Designing a minibinder against a Campylobacter acetyltransferase

The target is a GNAT family acetyltransferase from Campylobacter.

Target sequence: MEFEILENSADFKPSDLNEIMVSIGWDTEQNAASVPPHETYRVWRTYDYVAIAKTQGKTVGVLEAFCDRDNFATSYLYCVIVHKDYQRRGIGTALVNAFNKRFAHTTTFVVTPLHKAEGAGEFLQKCGFKDASEHFTVHMRKRNSI

Starting binder: SREEEEMKFLIFLAAKFKETGQNSVSRAQFERYVEILSRLTGMSYERAERILRDFFERELGIRIE

Structure prediction before any mutation:
């Protein structure tokens, strides 16, 4: 499958991004349809780095990240997702490779919620990330649960 | 969810400041973190600022300059 990676590009349709989220179960079609296009572009401008994967004019993958402003030595890889029907075709790897090439000078952190983590650890390790969970234990009490 | 997004961001900050050994954060960087949390969760800037100020000062022991 031919695809291209565009870095920091606004050349995407908001509906394509919504479709990705729906395809992987992170959103519903009803909720996604309620987001006006200008809001999607506004959120897009919040990130310090965005990469998109396009095939035949359709955006089917996205990577979003932040970079610290103090000394530009730390980055936070916030999200990398690929449309369910386009997965396992090298798109996610290409997105992360583009990020890693540009941000190789930073220490990069990724935080993956466990319910979204199926296969993520193996994928991230192939992309050069190490499991850091031995350094932290996280406990949570939801508000109003007691 | 909003709570999940908040937790992700706080975990990142804890890991970052532990890894770097920093004892302070610049005002500009702190304000950027507030903006990010507010935008990612949809909470007001003022609420995000209160959450992050408490987190830096009480949980991490980080001085905001």
């Amino acid at each position: 499958m031919e695809f291209e990676i565009l870095e920091n590009s606004a050349d995407f349709k908001p509906s394509d991004l919504n479709e990705i989220m729906v395809s992987i179960g992170w959103d519903t079609e009803q909720n996604a349809a309620s987001v006006p296009p200008h809001e999607t572009y506004r959120v897009w401008r919040t990130y310090d780095y965005v990469a998109i994967a396009k095939t035949q004019g359709k955006t089917v993958g996205v990577l979003e990240a932040f970079c610290d402003r103090d000394n530009f030595a730390t980055s936070y890889l916030y999200c990398v997702i690929v449309h369910k029907d386009y997965q396992r075709r090298g798109i996610g790897t290409a997105l992360v490779n583009a990020f890693n090439k540009r941000f190789a000078h930073t220490t990069t952190f990724v935080v993956t919620p466990l319910h979204k983590a199926e296969g993520a650890g193996e994928f991230l390790q192939k992309c050069g990330f190490k499991d850091a969970s031995e350094h932290f234990t996280v406990h949570m009490r939801k508000r109003n649960s007691i | 969810s909003r709570e999940e997004e908040e937790m992700k961001f706080l975990i990142f900050l804890a890991a970052k400041f532990k890894e770097t050994g920093q004892n302070s954060v610049s005002r500009a960087q702190f304000e950027r973190y507030v903006e990010i949390l507010s935008r990612l969760t949809g909470m007001s800037y003022e609420r995000a600022e209160r959450i992050l100020r408490d987190f830096f000062e009480r949980e991490l022991g980080i001085r905001i300059e």

All structures and all shifts in binding described here come from computation, and none has been checked by experiment.

Round 1 mutates the binder's phenylalanine 12 to asparagine, arginine 32 to glutamine and arginine 39 to lysine. The set is predicted to be strongly deleterious. In the starting design, Phe12 rests on target Tyr76 and Phe109, Arg32 forms a salt bridge with target Asp48, and Arg39 hydrogen-bonds to target Thr46. The variant cannot be placed reliably, perhaps because aromatic packing and a charge pair disappear together. The starting design remains the current lead.

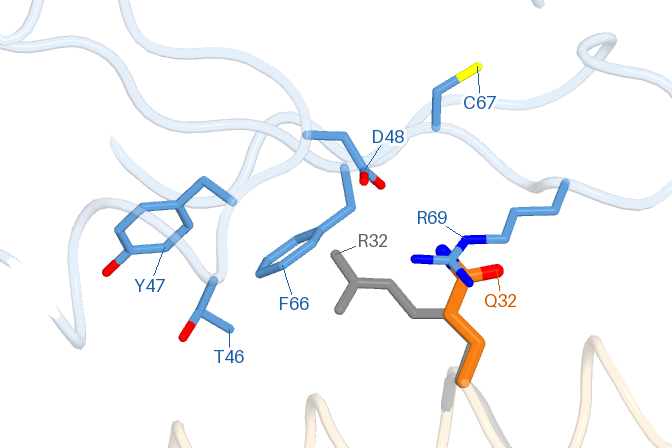
Arginine 32 (gray) to glutamine (orange), overlaid on the earlier pose, with target Thr46, Asp48 and Arg69 (blue). Each close-up shows one of several predicted models, with close polar atoms joined by dashes; the discussion ignores those that don't recur across predictions.

Round 2 changes glutamate 4 to tryptophan, alanine 14 to leucine and alanine 15 to histidine. A much weaker binder is expected, with no dependable pose. Tryptophan cannot keep Glu4's salt bridge to target Lys116, and histidine may crowd the spot where Ala15 meets target Phe109 and Phe136.

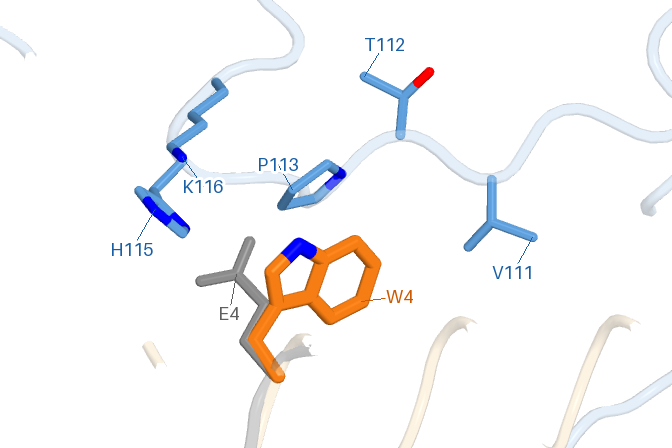
Glutamate 4 to tryptophan, near target Pro113, His115 and Lys116.

Round 3 combines lysine 8 to isoleucine, glutamate 19 to leucine, arginine 32 to glutamine and arginine 47 to glutamine. The predicted effect is strongly deleterious. Gln32 still hydrogen-bonds to target Asp48 but offers it no countercharge. Binder Phe9 also loses target Tyr76, and binder Arg39 its hydrogen bond to target Thr46. These losses may outweigh the extra packing by Ile8 and Leu19.

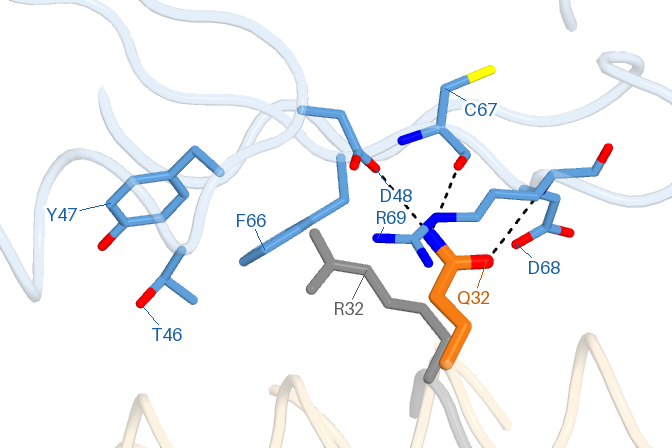
Arginine 32 to glutamine, near target Asp48, Cys67 and Arg69.

Round 4 takes alanine 15 to phenylalanine, lysine 16 to leucine and leucine 40 to tryptophan. This is expected to be a far weaker binder, and its placement is uncertain. Leucine cannot replace Lys16's salt bridge to target Asp68. The new rings may also be too large where Ala15 meets target Phe109 and Leu40 meets target Phe66 and Tyr78.

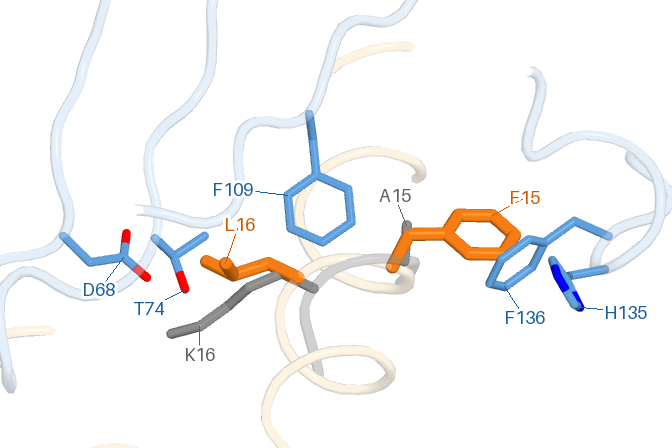
Alanine 15 to phenylalanine and lysine 16 to leucine, overlaid on the earlier pose, near target Asp68 and Phe109.

Round 5 tries glutamine 22 to leucine, arginine 32 to histidine and leucine 40 to glutamate. Together they are predicted to be highly deleterious, and no clear pose emerges. Histidine, usually uncharged, is a poor partner for target Asp48, while glutamate would plausibly bury a charge against the rings of target Phe66 and Tyr78.

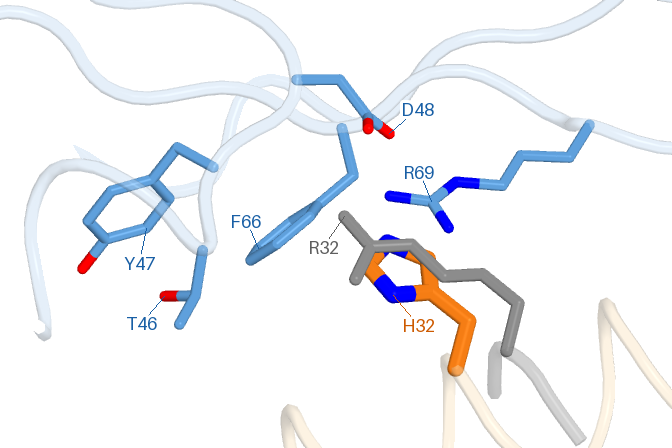
Arginine 32 to histidine, near target Thr46, Asp48 and Arg69.

Round 6 mutates lysine 8 to methionine, lysine 18 to alanine, glutamine 29 to arginine and arginine 47 to glutamate. The variant is expected to be a stronger binder. Arg29, in the second helix, trades hydrogen bonds to the target backbone for a salt bridge with target Asp68. Met8 covers target Val111 and Pro113 as lysine did, but without a charge beside these nonpolar residues. Glu47 makes no lasting contact, yet replacing arginine removes a like charge near target Arg143. Ala18 only grazes target Phe136. Better charge matching is a plausible shared explanation, and all four mutations pass into the current lead.

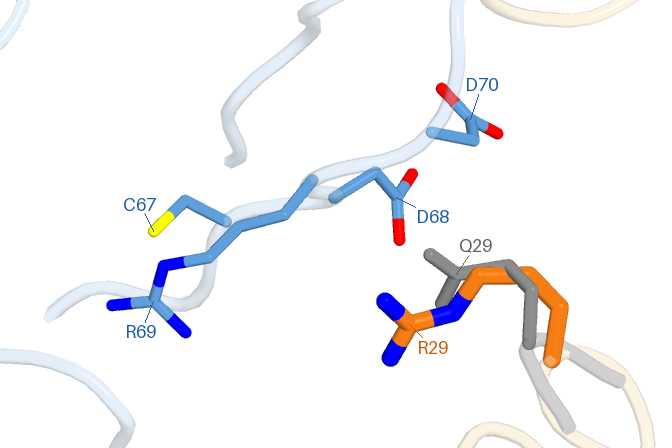
Glutamine 29 to arginine, near target Asp68, Arg69 and Asp70.

Round 7 changes methionine 8 to leucine, lysine 16 to histidine, threonine 20 to methionine and isoleucine 36 to tryptophan. The prediction is a much weaker binder, without a trustworthy pose. In the current lead, Lys16 pairs with target Asp68 and Asp70, which the shorter histidine probably cannot do. Tryptophan may also overfill Ile36's place against target Phe66.

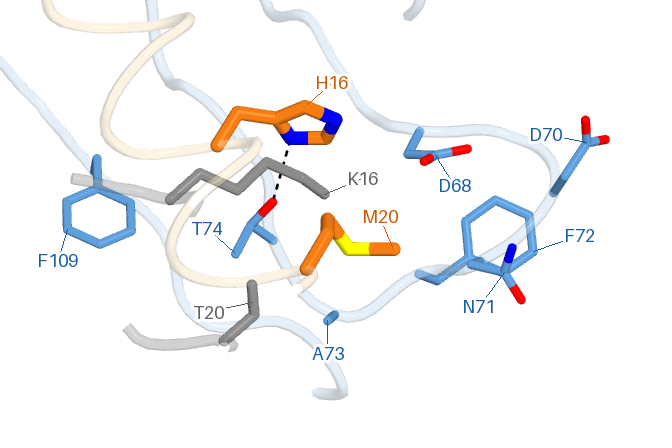
Lysine 16 to histidine and threonine 20 to methionine, near target Asp68, Asp70 and Phe72.

Round 8 combines glutamate 4 to leucine, glutamate 6 to alanine and arginine 39 to methionine. These are predicted to be deleterious. Met39 escapes the like charge of target Arg42 and reaches target Tyr47 and Phe66, but gives up hydrogen bonding. Meanwhile, the binder's first helix loses salt bridges to target Lys116 and Arg143. The added packing apparently does not repay the polar losses.

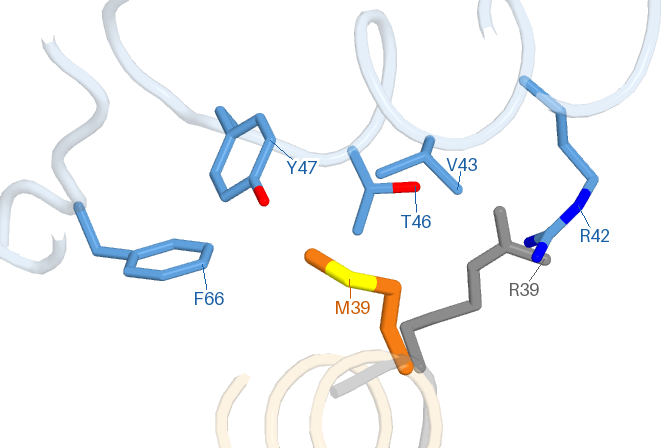
Arginine 39 to methionine, near target Arg42, Thr46, Tyr47 and Phe66.

Round 9 takes methionine 8 to lysine, alanine 15 to phenylalanine, glutamine 22 to arginine and asparagine 23 to serine. Far weaker binding is expected. Phe15 gains packing and Lys8 gains hydrogen bonds, but position 8 leaves target Val111, and binder Glu5 and Phe9 stop packing against target Tyr78 and Tyr76, respectively. The bulkier Phe15 may shift how the first helix sits.

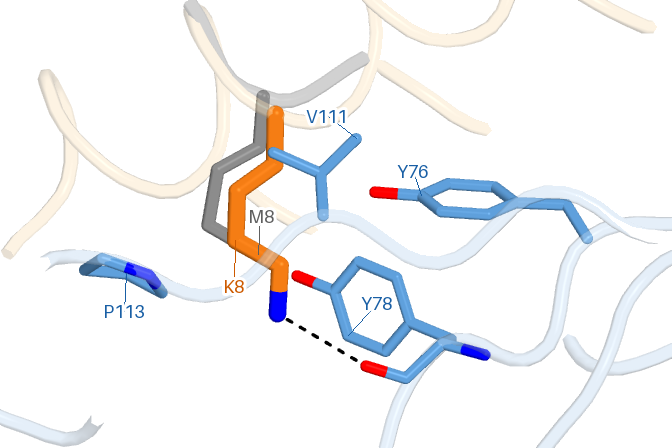
Methionine 8 to lysine, near target Tyr76, Tyr78, Val111 and Pro113.

Round 10 tries glutamate 5 to aspartate, phenylalanine 12 to tyrosine and leucine 40 to tyrosine. The combination is predicted to be strongly deleterious. The shorter Asp5 keeps its hydrogen bond to target Tyr78 but loses the packing, and Tyr12 simply repeats phenylalanine's contacts. Tyr40 adds contacts with target Thr46 and Tyr47, while binder Lys16 loses its salt bridge to target Asp70. Accommodating Tyr40 may displace the binder.

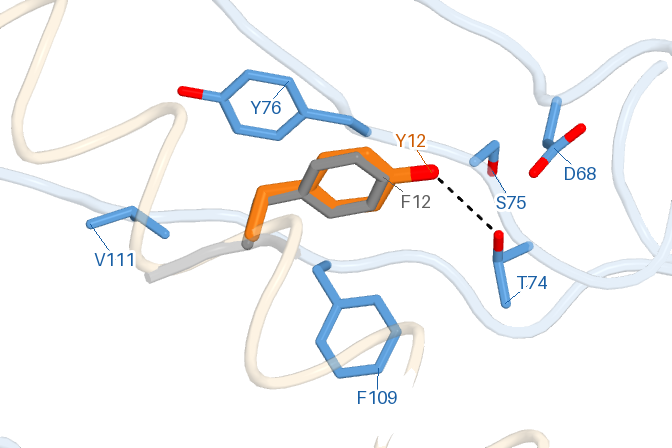
Phenylalanine 12 to tyrosine, near target Tyr76 and Phe109.

Round 11 mutates lysine 16 to asparagine, alanine 18 to leucine, arginine 39 to valine and glutamate 59 to methionine. This is expected to be a much weaker binder, and its position is unresolved. Ala18 and Glu59 have little or no target contact, so the likelier costs are Lys16's salt bridges and Arg39's hydrogen bonds to target Arg42 and Thr46.

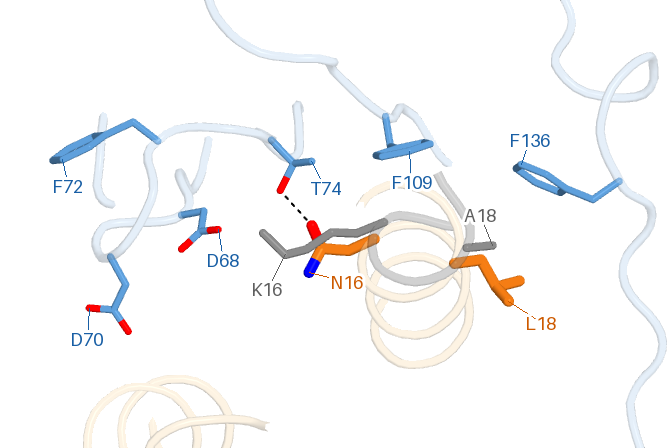
Lysine 16 to asparagine and alanine 18 to leucine, near target Asp68, Asp70 and Phe136.

Round 12 changes phenylalanine 9 to tryptophan, phenylalanine 12 to tyrosine and glutamate 19 to tyrosine. The set is predicted to be beneficial, and all three join the current lead. Trp9 keeps target Tyr76 and extends to Phe66, while Tyr19 lies against target Thr107 and Phe109. Broad rings plausibly suit these aromatic-rich strands. Tyr12 retains its packing and now hydrogen-bonds to target Asp68 and Thr74. The same mutation makes no such bonds in round 10, so its value probably depends on the surrounding sequence.

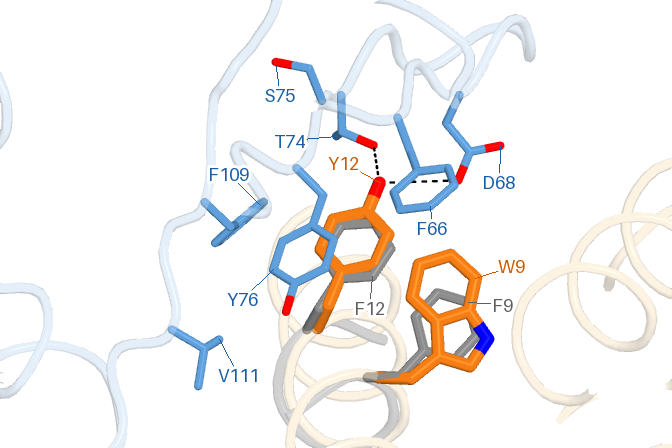
Phenylalanine 12 to tyrosine and phenylalanine 9 to tryptophan, near target Phe66, Asp68, Thr74 and Tyr76.

Round 13 combines glutamate 3 to aspartate, glutamate 5 to aspartate, glutamate 6 to glutamine and tyrosine 33 to lysine. A far weaker binder is predicted, with no reliable placement. Gln6 lacks the charge that pairs with target Arg143, and Lys33 lacks the ring and hydroxyl that engage target Asp68. A positive charge alone may be no substitute for that fit.

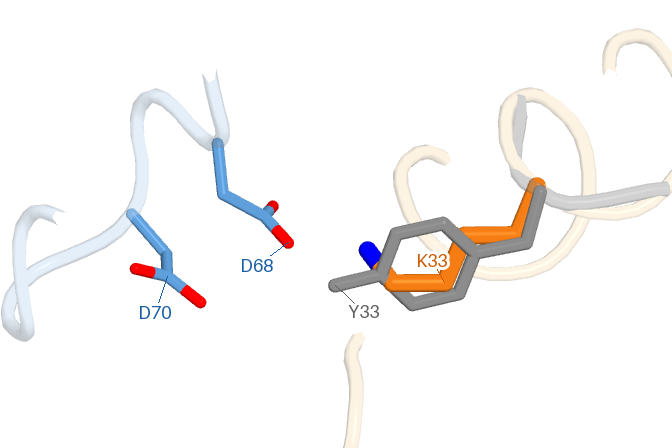
Tyrosine 33 to lysine, overlaid on the earlier pose, near target Asp68 and Asp70.

Round 14 takes glutamate 4 to lysine, tyrosine 12 to phenylalanine and isoleucine 36 to valine. The predicted effect is severely deleterious, and the pose is uncertain. Phe12 has no hydroxyl for target Asp68 and Thr74, Lys4 reverses a charge beside target His115, and Val36 offers target Phe66 less surface. Any of these could contribute.

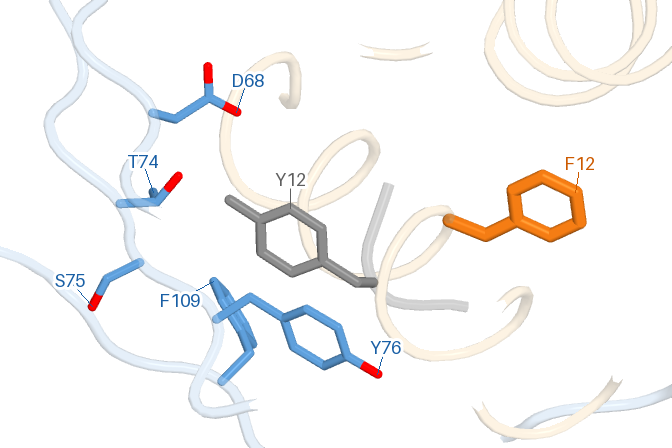
Tyrosine 12 to phenylalanine, overlaid on the earlier pose, near target Asp68, Thr74 and Tyr76.

Round 15 tries glutamate 3 to aspartate, glutamate 5 to aspartate, tyrosine 33 to phenylalanine and isoleucine 36 to valine. The variant is expected to be a weaker binder. Asp3 still pairs with target Lys142, and Val36 still meets target Phe66. However, Asp5 again loses packing against target Tyr78, and Phe33 only brushes target Asp68, with no hydrogen bond. Even conservative trimming seems to add up.

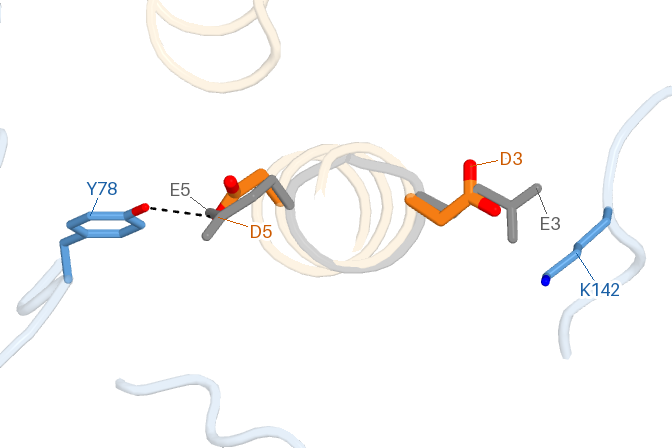
Glutamate 5 to aspartate and glutamate 3 to aspartate, near target Tyr78 and Lys142.

Round 16 mutates glutamate 3 to arginine, alanine 15 to valine, arginine 32 to glutamine and tyrosine 33 to histidine. These are predicted to be strongly deleterious, leaving no convincing pose. The charges that pair with target Lys142 and Asp48 are gone, and the shorter His33 may not reach target Asp68.

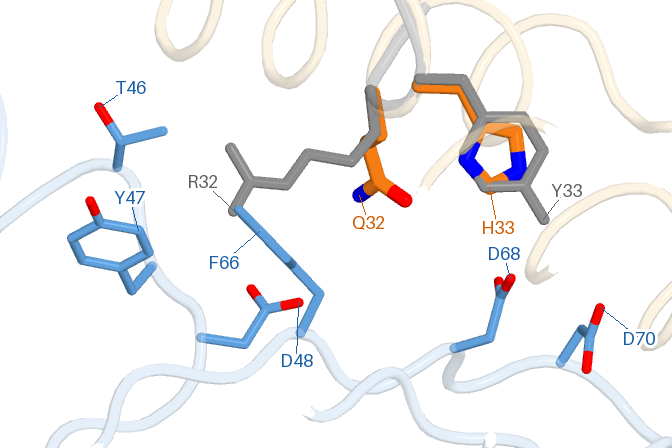
Arginine 32 to glutamine and tyrosine 33 to histidine, overlaid on the earlier pose, near target Asp48 and Asp68.

The best design comes from round 12 and is expected to be a far stronger binder than the start. It carries Met8, Ala18, Arg29 and Glu47 from round 6, plus Trp9, Tyr12 and Tyr19.

Final binder: SREEEEMMWLIYLAAKFAYTGQNSVSRARFERYVEILSRLTGMSYEEAERILRDFFERELGIRIE

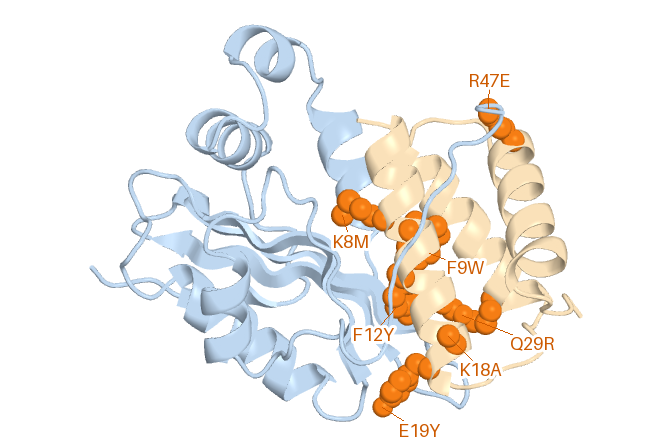
The final complex, with the target pale blue, the binder pale orange and side chains that differ from the start as orange spheres.

Because every round changes several residues, preferences at single positions are inferences. The predictions favor an aromatic face on the binder's first helix, with Trp9, Tyr12 and Tyr19 covering target Phe66, Tyr76 and Phe109. Medium-sized nonpolar side chains complete the packing: binder Met7, Met8 and Ile11 over target Met140, Pro113 and Val111, and binder Ile36 and Leu40 around target Phe66.

They also favor complementary polar groups. Target Asp68 is met by binder Lys16 and Arg29 and the hydroxyls of Tyr12 and Tyr33, target Asp48 by binder Arg32, and target Thr46 by binder Arg39. Glutamates at binder positions 3 to 6 serve target Lys142, His115, Tyr78 and Arg143. The predictions argue against enlarging binder Ala15, Ile36 or Leu40, replacing Lys16, Arg32 or Tyr33, shortening Glu5, and trading salt bridges for extra nonpolar contact.